# Tuning a nanobody against a Bacteroidota HMA domain

The target is an HMA domain-containing protein from Bacteroidota: MAQQIKLKTNVKCGACVTAITPAMNALNASHWEVDLKSPDRILTVEGETAAAEIMAALEKSGYKGESI

The starting binder is a 125-residue nanobody: QVQLVESGGGSVQAGGSLRLSCAASGTVDSIVVMGWFRQAPGKEREGVAALLLDGGITYYADSVKGRFTVSLDNAKNTVYLQMNSLKPEDTALYYCAAALIYRSRPLRPSSYDYWGQGTQVTVSA

The site includes a target helix (G14 to T18), a strand (S30 to D35) and the nearby loop residues C13, L36 and K37. The nanobody's CDR2 faces the helix, CDR3 runs along the strand, and CDR1 reaches K37. All structures and binding outcomes here come from computation, not experiment.

Each round makes substitutions in the parent sequence, the best design so far. Substitutions are always in the binder, and the residues they contact are the target's. Numbering is sequential along each chain, without an antibody scheme.

## Round 1: I57L, I101W, R103L

I57 rests on G14, I101 lies against E33 and D35, and R103 touches H31 and forms a salt bridge with E33. With these substitutions, the parent is predicted to be by far the better binder. The variant has no reliable pose. Losing the charge pair is a plausible cause, though the bulky tryptophan could also contribute.

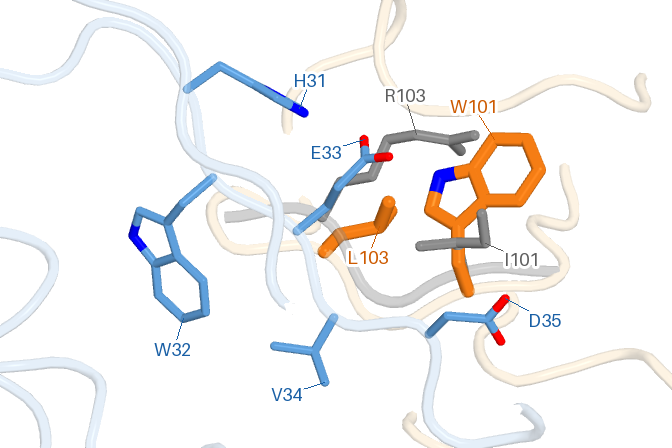
I101W and R103L, laid onto the parent's pose beside target H31 to D35, with old side chains gray, new ones orange and target residues blue. The close-ups each come from a single predicted structure, whose polar contacts are dashed; only those that persist from model to model count as bonds in the text.

## Round 2: L52T, Y102F

L52 touches G14, while Y102 lies against V17 and W32 and hydrogen-bonds to V34, backbone to backbone. Relative to the parent, the pair is predicted to disfavor complex formation.

Both new residues keep those contacts, and V32 gains L36. However, D54 loses its hydrogen bond to G14 and I57 leaves that residue, suggesting that CDR2 sits less well.

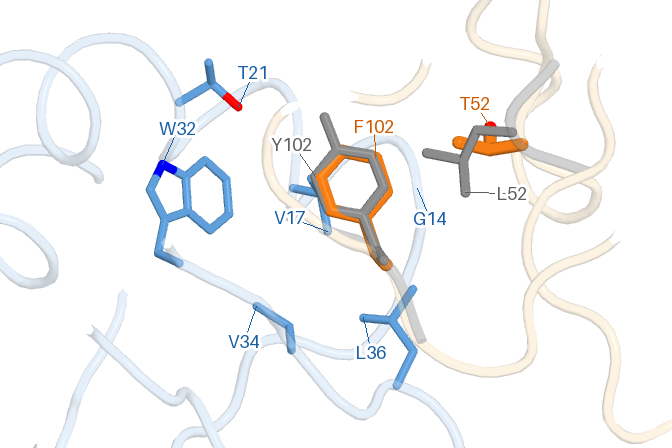
Y102F and L52T with target G14, V17, W32 and V34.

## Round 3: I57T, Y102H, S104N

Along with I57 at G14 and Y102 at V17 and W32, this changes S104, which touches W32 and bonds to its backbone through both main chain and side chain. Predicted affinity falls sharply, and no dependable pose emerges. Polar histidine may suit the hydrophobic V17 and W32 surface poorly.

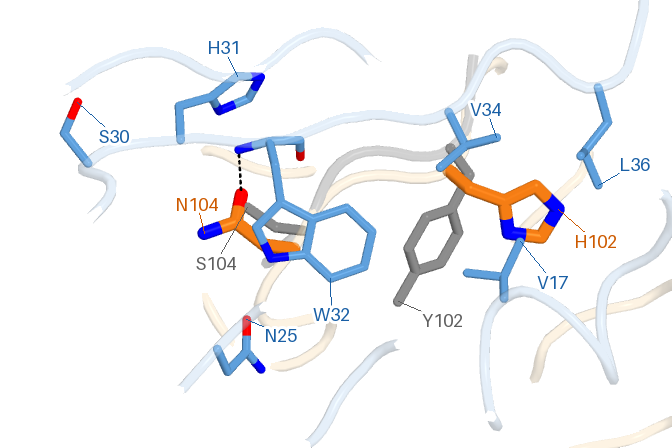
Y102H and S104N near target V17, H31, W32 and V34.

## Round 4: I57L, Y102H

I57's contact with G14 and Y102's with V17 and W32 are changed again, this time keeping S104. When the pair is introduced, the modelled complex is much weaker and its pose uncertain. So the previous drop need not involve S104N. Histidine remains suspect, although position 57 changes both times.

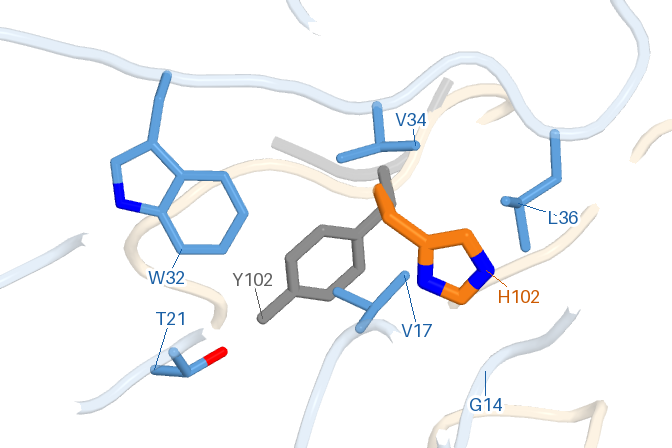
Y102H among target V17, T21, W32 and V34.

## Round 5: D29L, D54F

D29's backbone hydrogen-bonds to K37, while D54 touches C13 and G14 and bonds to the G14 backbone. The parent is expected to far outperform this variant, which cannot be placed with confidence. Phenylalanine cannot supply aspartate's side-chain hydrogen bond, and removing negative charge near K37 may also hurt.

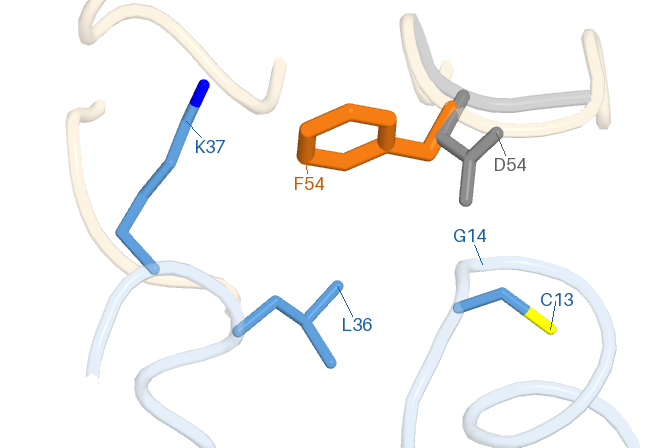
D54F beside target C13, G14, L36 and K37.

## Round 6: D29N, V32P, L52F

D29 and V32 both meet K37, and L52 sits on G14. Together, the substitutions are predicted to strongly disfavor binding, and the pose is unresolved. Proline might distort CDR1, or phenylalanine might crowd the helix.

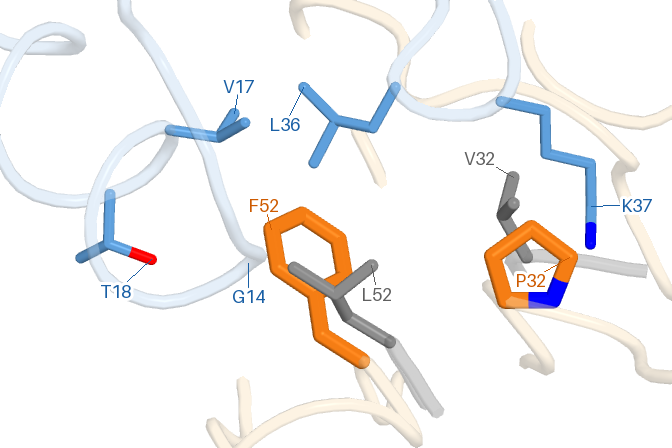
L52F and V32P near target G14, V17, L36 and K37.

## Round 7: I31V, I57V, R103V

I31 only brushes K37, I57 contacts G14, and R103 pairs with E33. This set seems to diminish computed affinity greatly, leaving no trustworthy pose. The isoleucine-to-valine changes are conservative, so the missing salt bridge is the likelier cause.

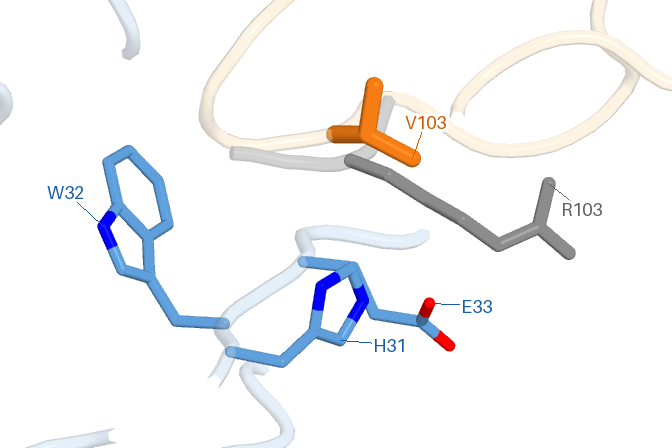
R103V opposite target H31, W32 and E33.

## Round 8: I57S, I101R, S104Y

The original residues meet G14 (I57), E33 and D35 (I101), and W32 (S104). With all three replaced, the predicted complex is far weaker and has no settled geometry. Arginine might seem a natural partner for the acidic E33 and D35, but any benefit is invisible in this combination.

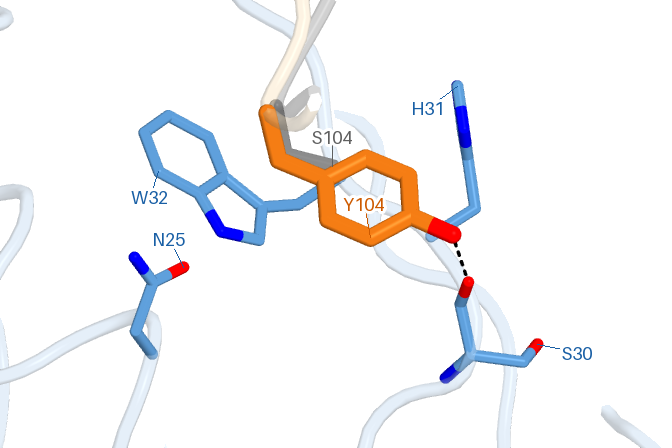
S104Y near target N25, S30, H31 and W32.

## Round 9: R103E, S104T

R103 holds the salt bridge to E33, and S104 bonds to W32. If both are replaced, the parent is predicted to remain much the stronger binder. The variant lacks a reliable pose. Glutamate would put like charges together at E33, and every variant lacking R103 has fared badly, though none changes it alone.

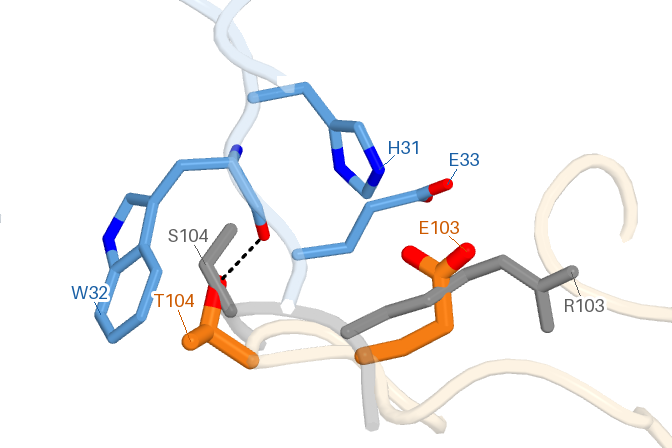
R103E and S104T facing target H31, W32 and E33.

## Round 10: S30R, S104A

The binder's S30 merely grazes K37, while S104 touches W32 and bonds to its backbone. Relative to the parent, this pair is predicted to favor complex formation, and it becomes the new parent.

R30 still only grazes K37. A104 keeps the W32 contact and the backbone-to-backbone bond, so serine's side-chain bond appears dispensable. The contacts do not explain the gain or show which substitution supplies it.

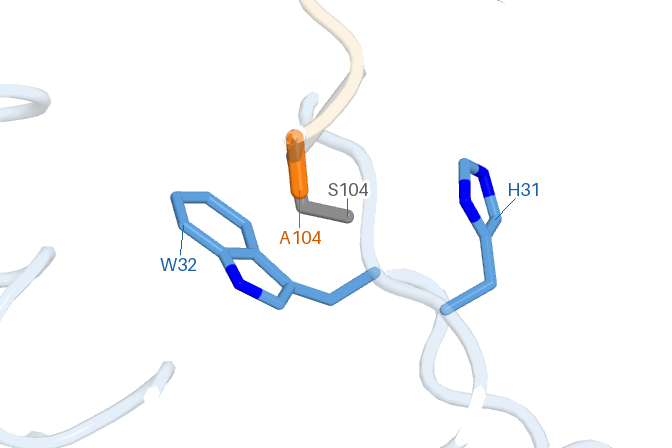
S104A beside target H31 and W32.

## Round 11: V32L, L52W, D54K

V32 touches K37, L52 touches G14, and D54 lies against C13 and bonds to the G14 backbone. Expected affinity drops steeply, with no convincing pose. All three side chains grow and one reverses charge, so crowding or repulsion near K37 could be responsible.

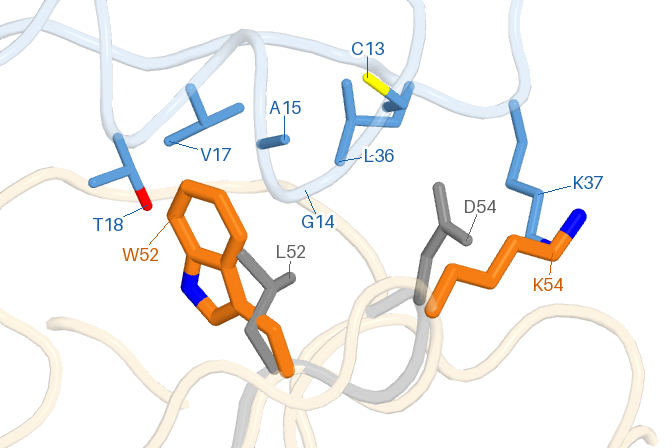
L52W and D54K, laid onto the parent's pose near target C13, G14, V17 and K37.

## Round 12: I57Q, Y59T, A104M

I57 rests on G14, Y59 has no lasting target contact, and A104 sits against W32. When these substitutions are introduced, the modelled complex is tighter. All three carry forward into the new parent.

Q57 lies against T18 and hydrogen-bonds to it through its own backbone. L53 and D54 now make backbone-to-backbone bonds with G14, replacing D54's side-chain bond. M104 adds H31 while keeping W32, V32 reaches L36, and T59 stays out of contact. Better seating of CDR2 and broader coverage of the strand could both contribute.

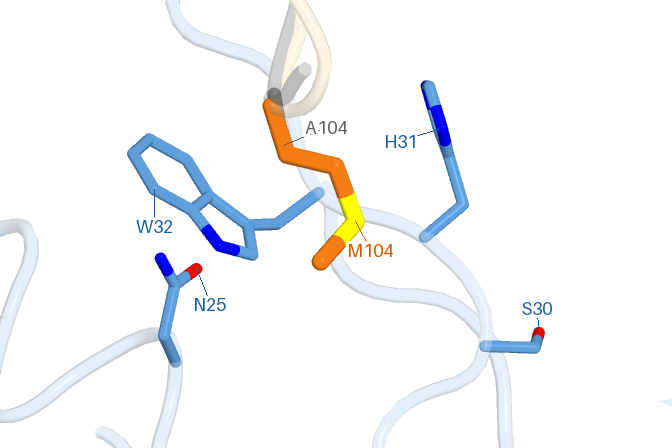
A104M alongside target S30, H31 and W32.

## Round 13: G55N, G56A, Q57H

G55 and G56 skim the helix around G14 and A15, and Q57 holds T18. The parent is predicted to bind far better than this variant.

N55 gains hydrogen bonds to G14 and T18, but A56 makes no steady contact and H57 hardly reaches T18. L53 and D54 lose their backbone-to-backbone bonds with G14, and L52 loses a contact with V17. The glycines may permit a loop shape that the new bonds cannot make up for.

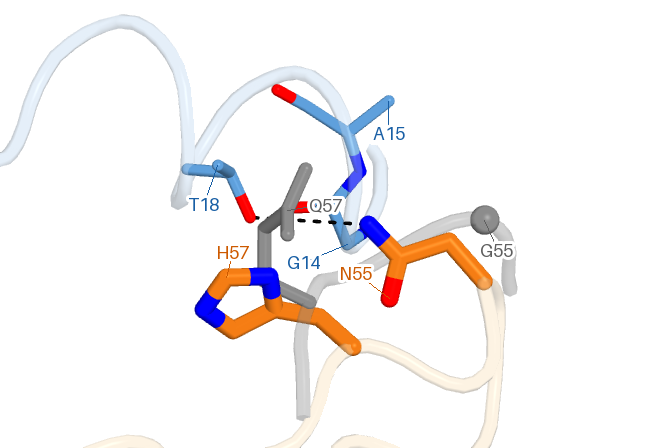
G55N and Q57H against target G14, A15 and T18.

## Round 14: V32S, G56V, M104Y

V32 touches L36 and K37, G56 skims the helix, and M104 covers H31 and W32. The changes are predicted to disfavor the complex heavily.

Y104 keeps methionine's contacts and adds a bond to the target's S30 backbone. But S32 scarcely meets L36 or K37, V56 has no steady contact, and CDR2 loses the L53 bond to G14 and its contacts with V17 and C13. The cost therefore probably arises in CDR1 and CDR2.

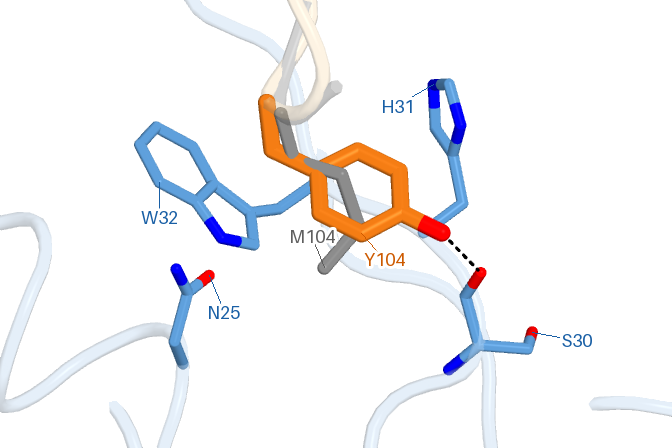
M104Y with target S30, H31 and W32.

## Round 15: L100M, Y102F

L100 lightly touches D35, and Y102 lies against V17 and W32 and bonds to the V34 backbone. The pair seems to leave predicted affinity about intact, so the parent stays.

Both new residues reproduce the old contacts. Tyrosine's hydroxyl appears unnecessary, which points to L52T as the likelier problem in round 2, although the parent has changed since.

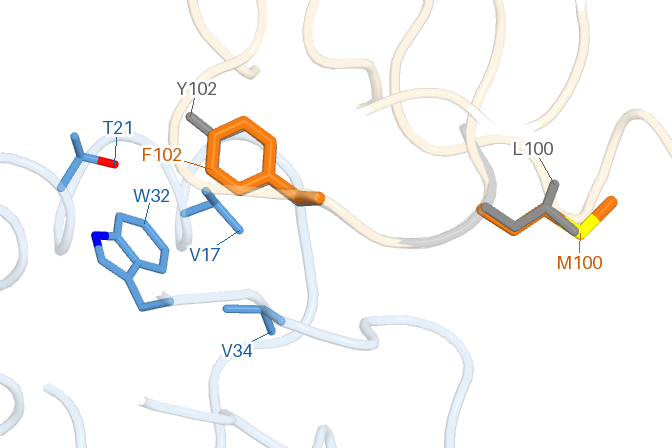
Y102F and L100M, with target V17, T21, W32 and V34.

## Round 16: G56L, R105W

G56 skims G14, A15 and T18, while R105 bonds to the target's S30 backbone. With both replaced, the computed complex is much weaker.

Neither new residue holds a steady contact. CDR2 also loses the bonds from L53 to G14, D54 to A15 and Q57 to T18. Every G56 replacement coincides with loss of the L53 bond, suggesting that the loop needs glycine here, though R105's lost bond may matter too.

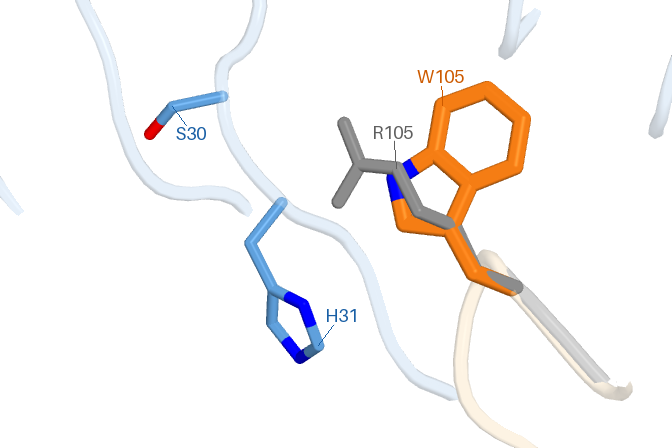
R105W near target S30 and H31.

## What this target wants

The best design comes from round 12 and carries S30R, I57Q, Y59T and S104M. It is predicted to bind far better than the start, with a confidently modelled interface.

Its sequence is: QVQLVESGGGSVQAGGSLRLSCAASGTVDRIVVMGWFRQAPGKEREGVAALLLDGGQTTYADSVKGRFTVSLDNAKNTVYLQMNSLKPEDTALYYCAAALIYRMRPLRPSSYDYWGQGTQVTVSA

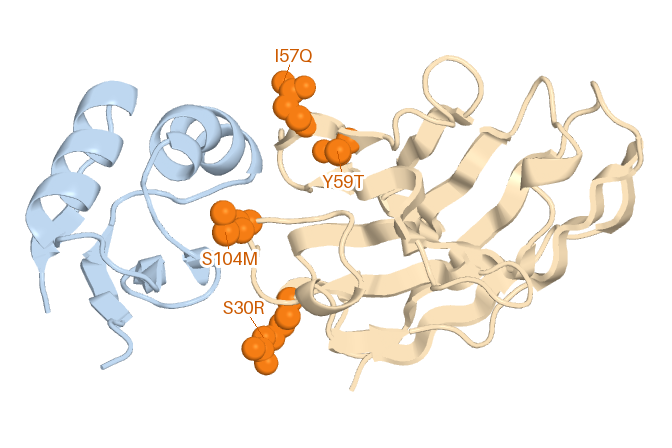
The final complex, with the target pale blue, the binder pale orange and side chains that differ from the start as orange spheres.

Along the target's strand, the predictions favor a CDR3 that bonds its backbone to W32 and V34. They favor tyrosine or phenylalanine at 102 against V17 and W32, arginine at 103 opposite E33, and methionine at 104 across H31 and W32, with I101 and R105 retained on either side.

At the helix, they favor L52, D54, glycines at 55 and 56, and Q57 against T18, an arrangement that lets CDR2's backbone bond to G14 and A15. In CDR1, they favor keeping D29 at K37 and V32 against L36 and K37.

Because the substitutions come in groups, these preferences are inferences. The predictions argue against losing the positive charge at 103, placing histidine at 102, adding bulk at 52 or 54, and giving position 56 a side chain.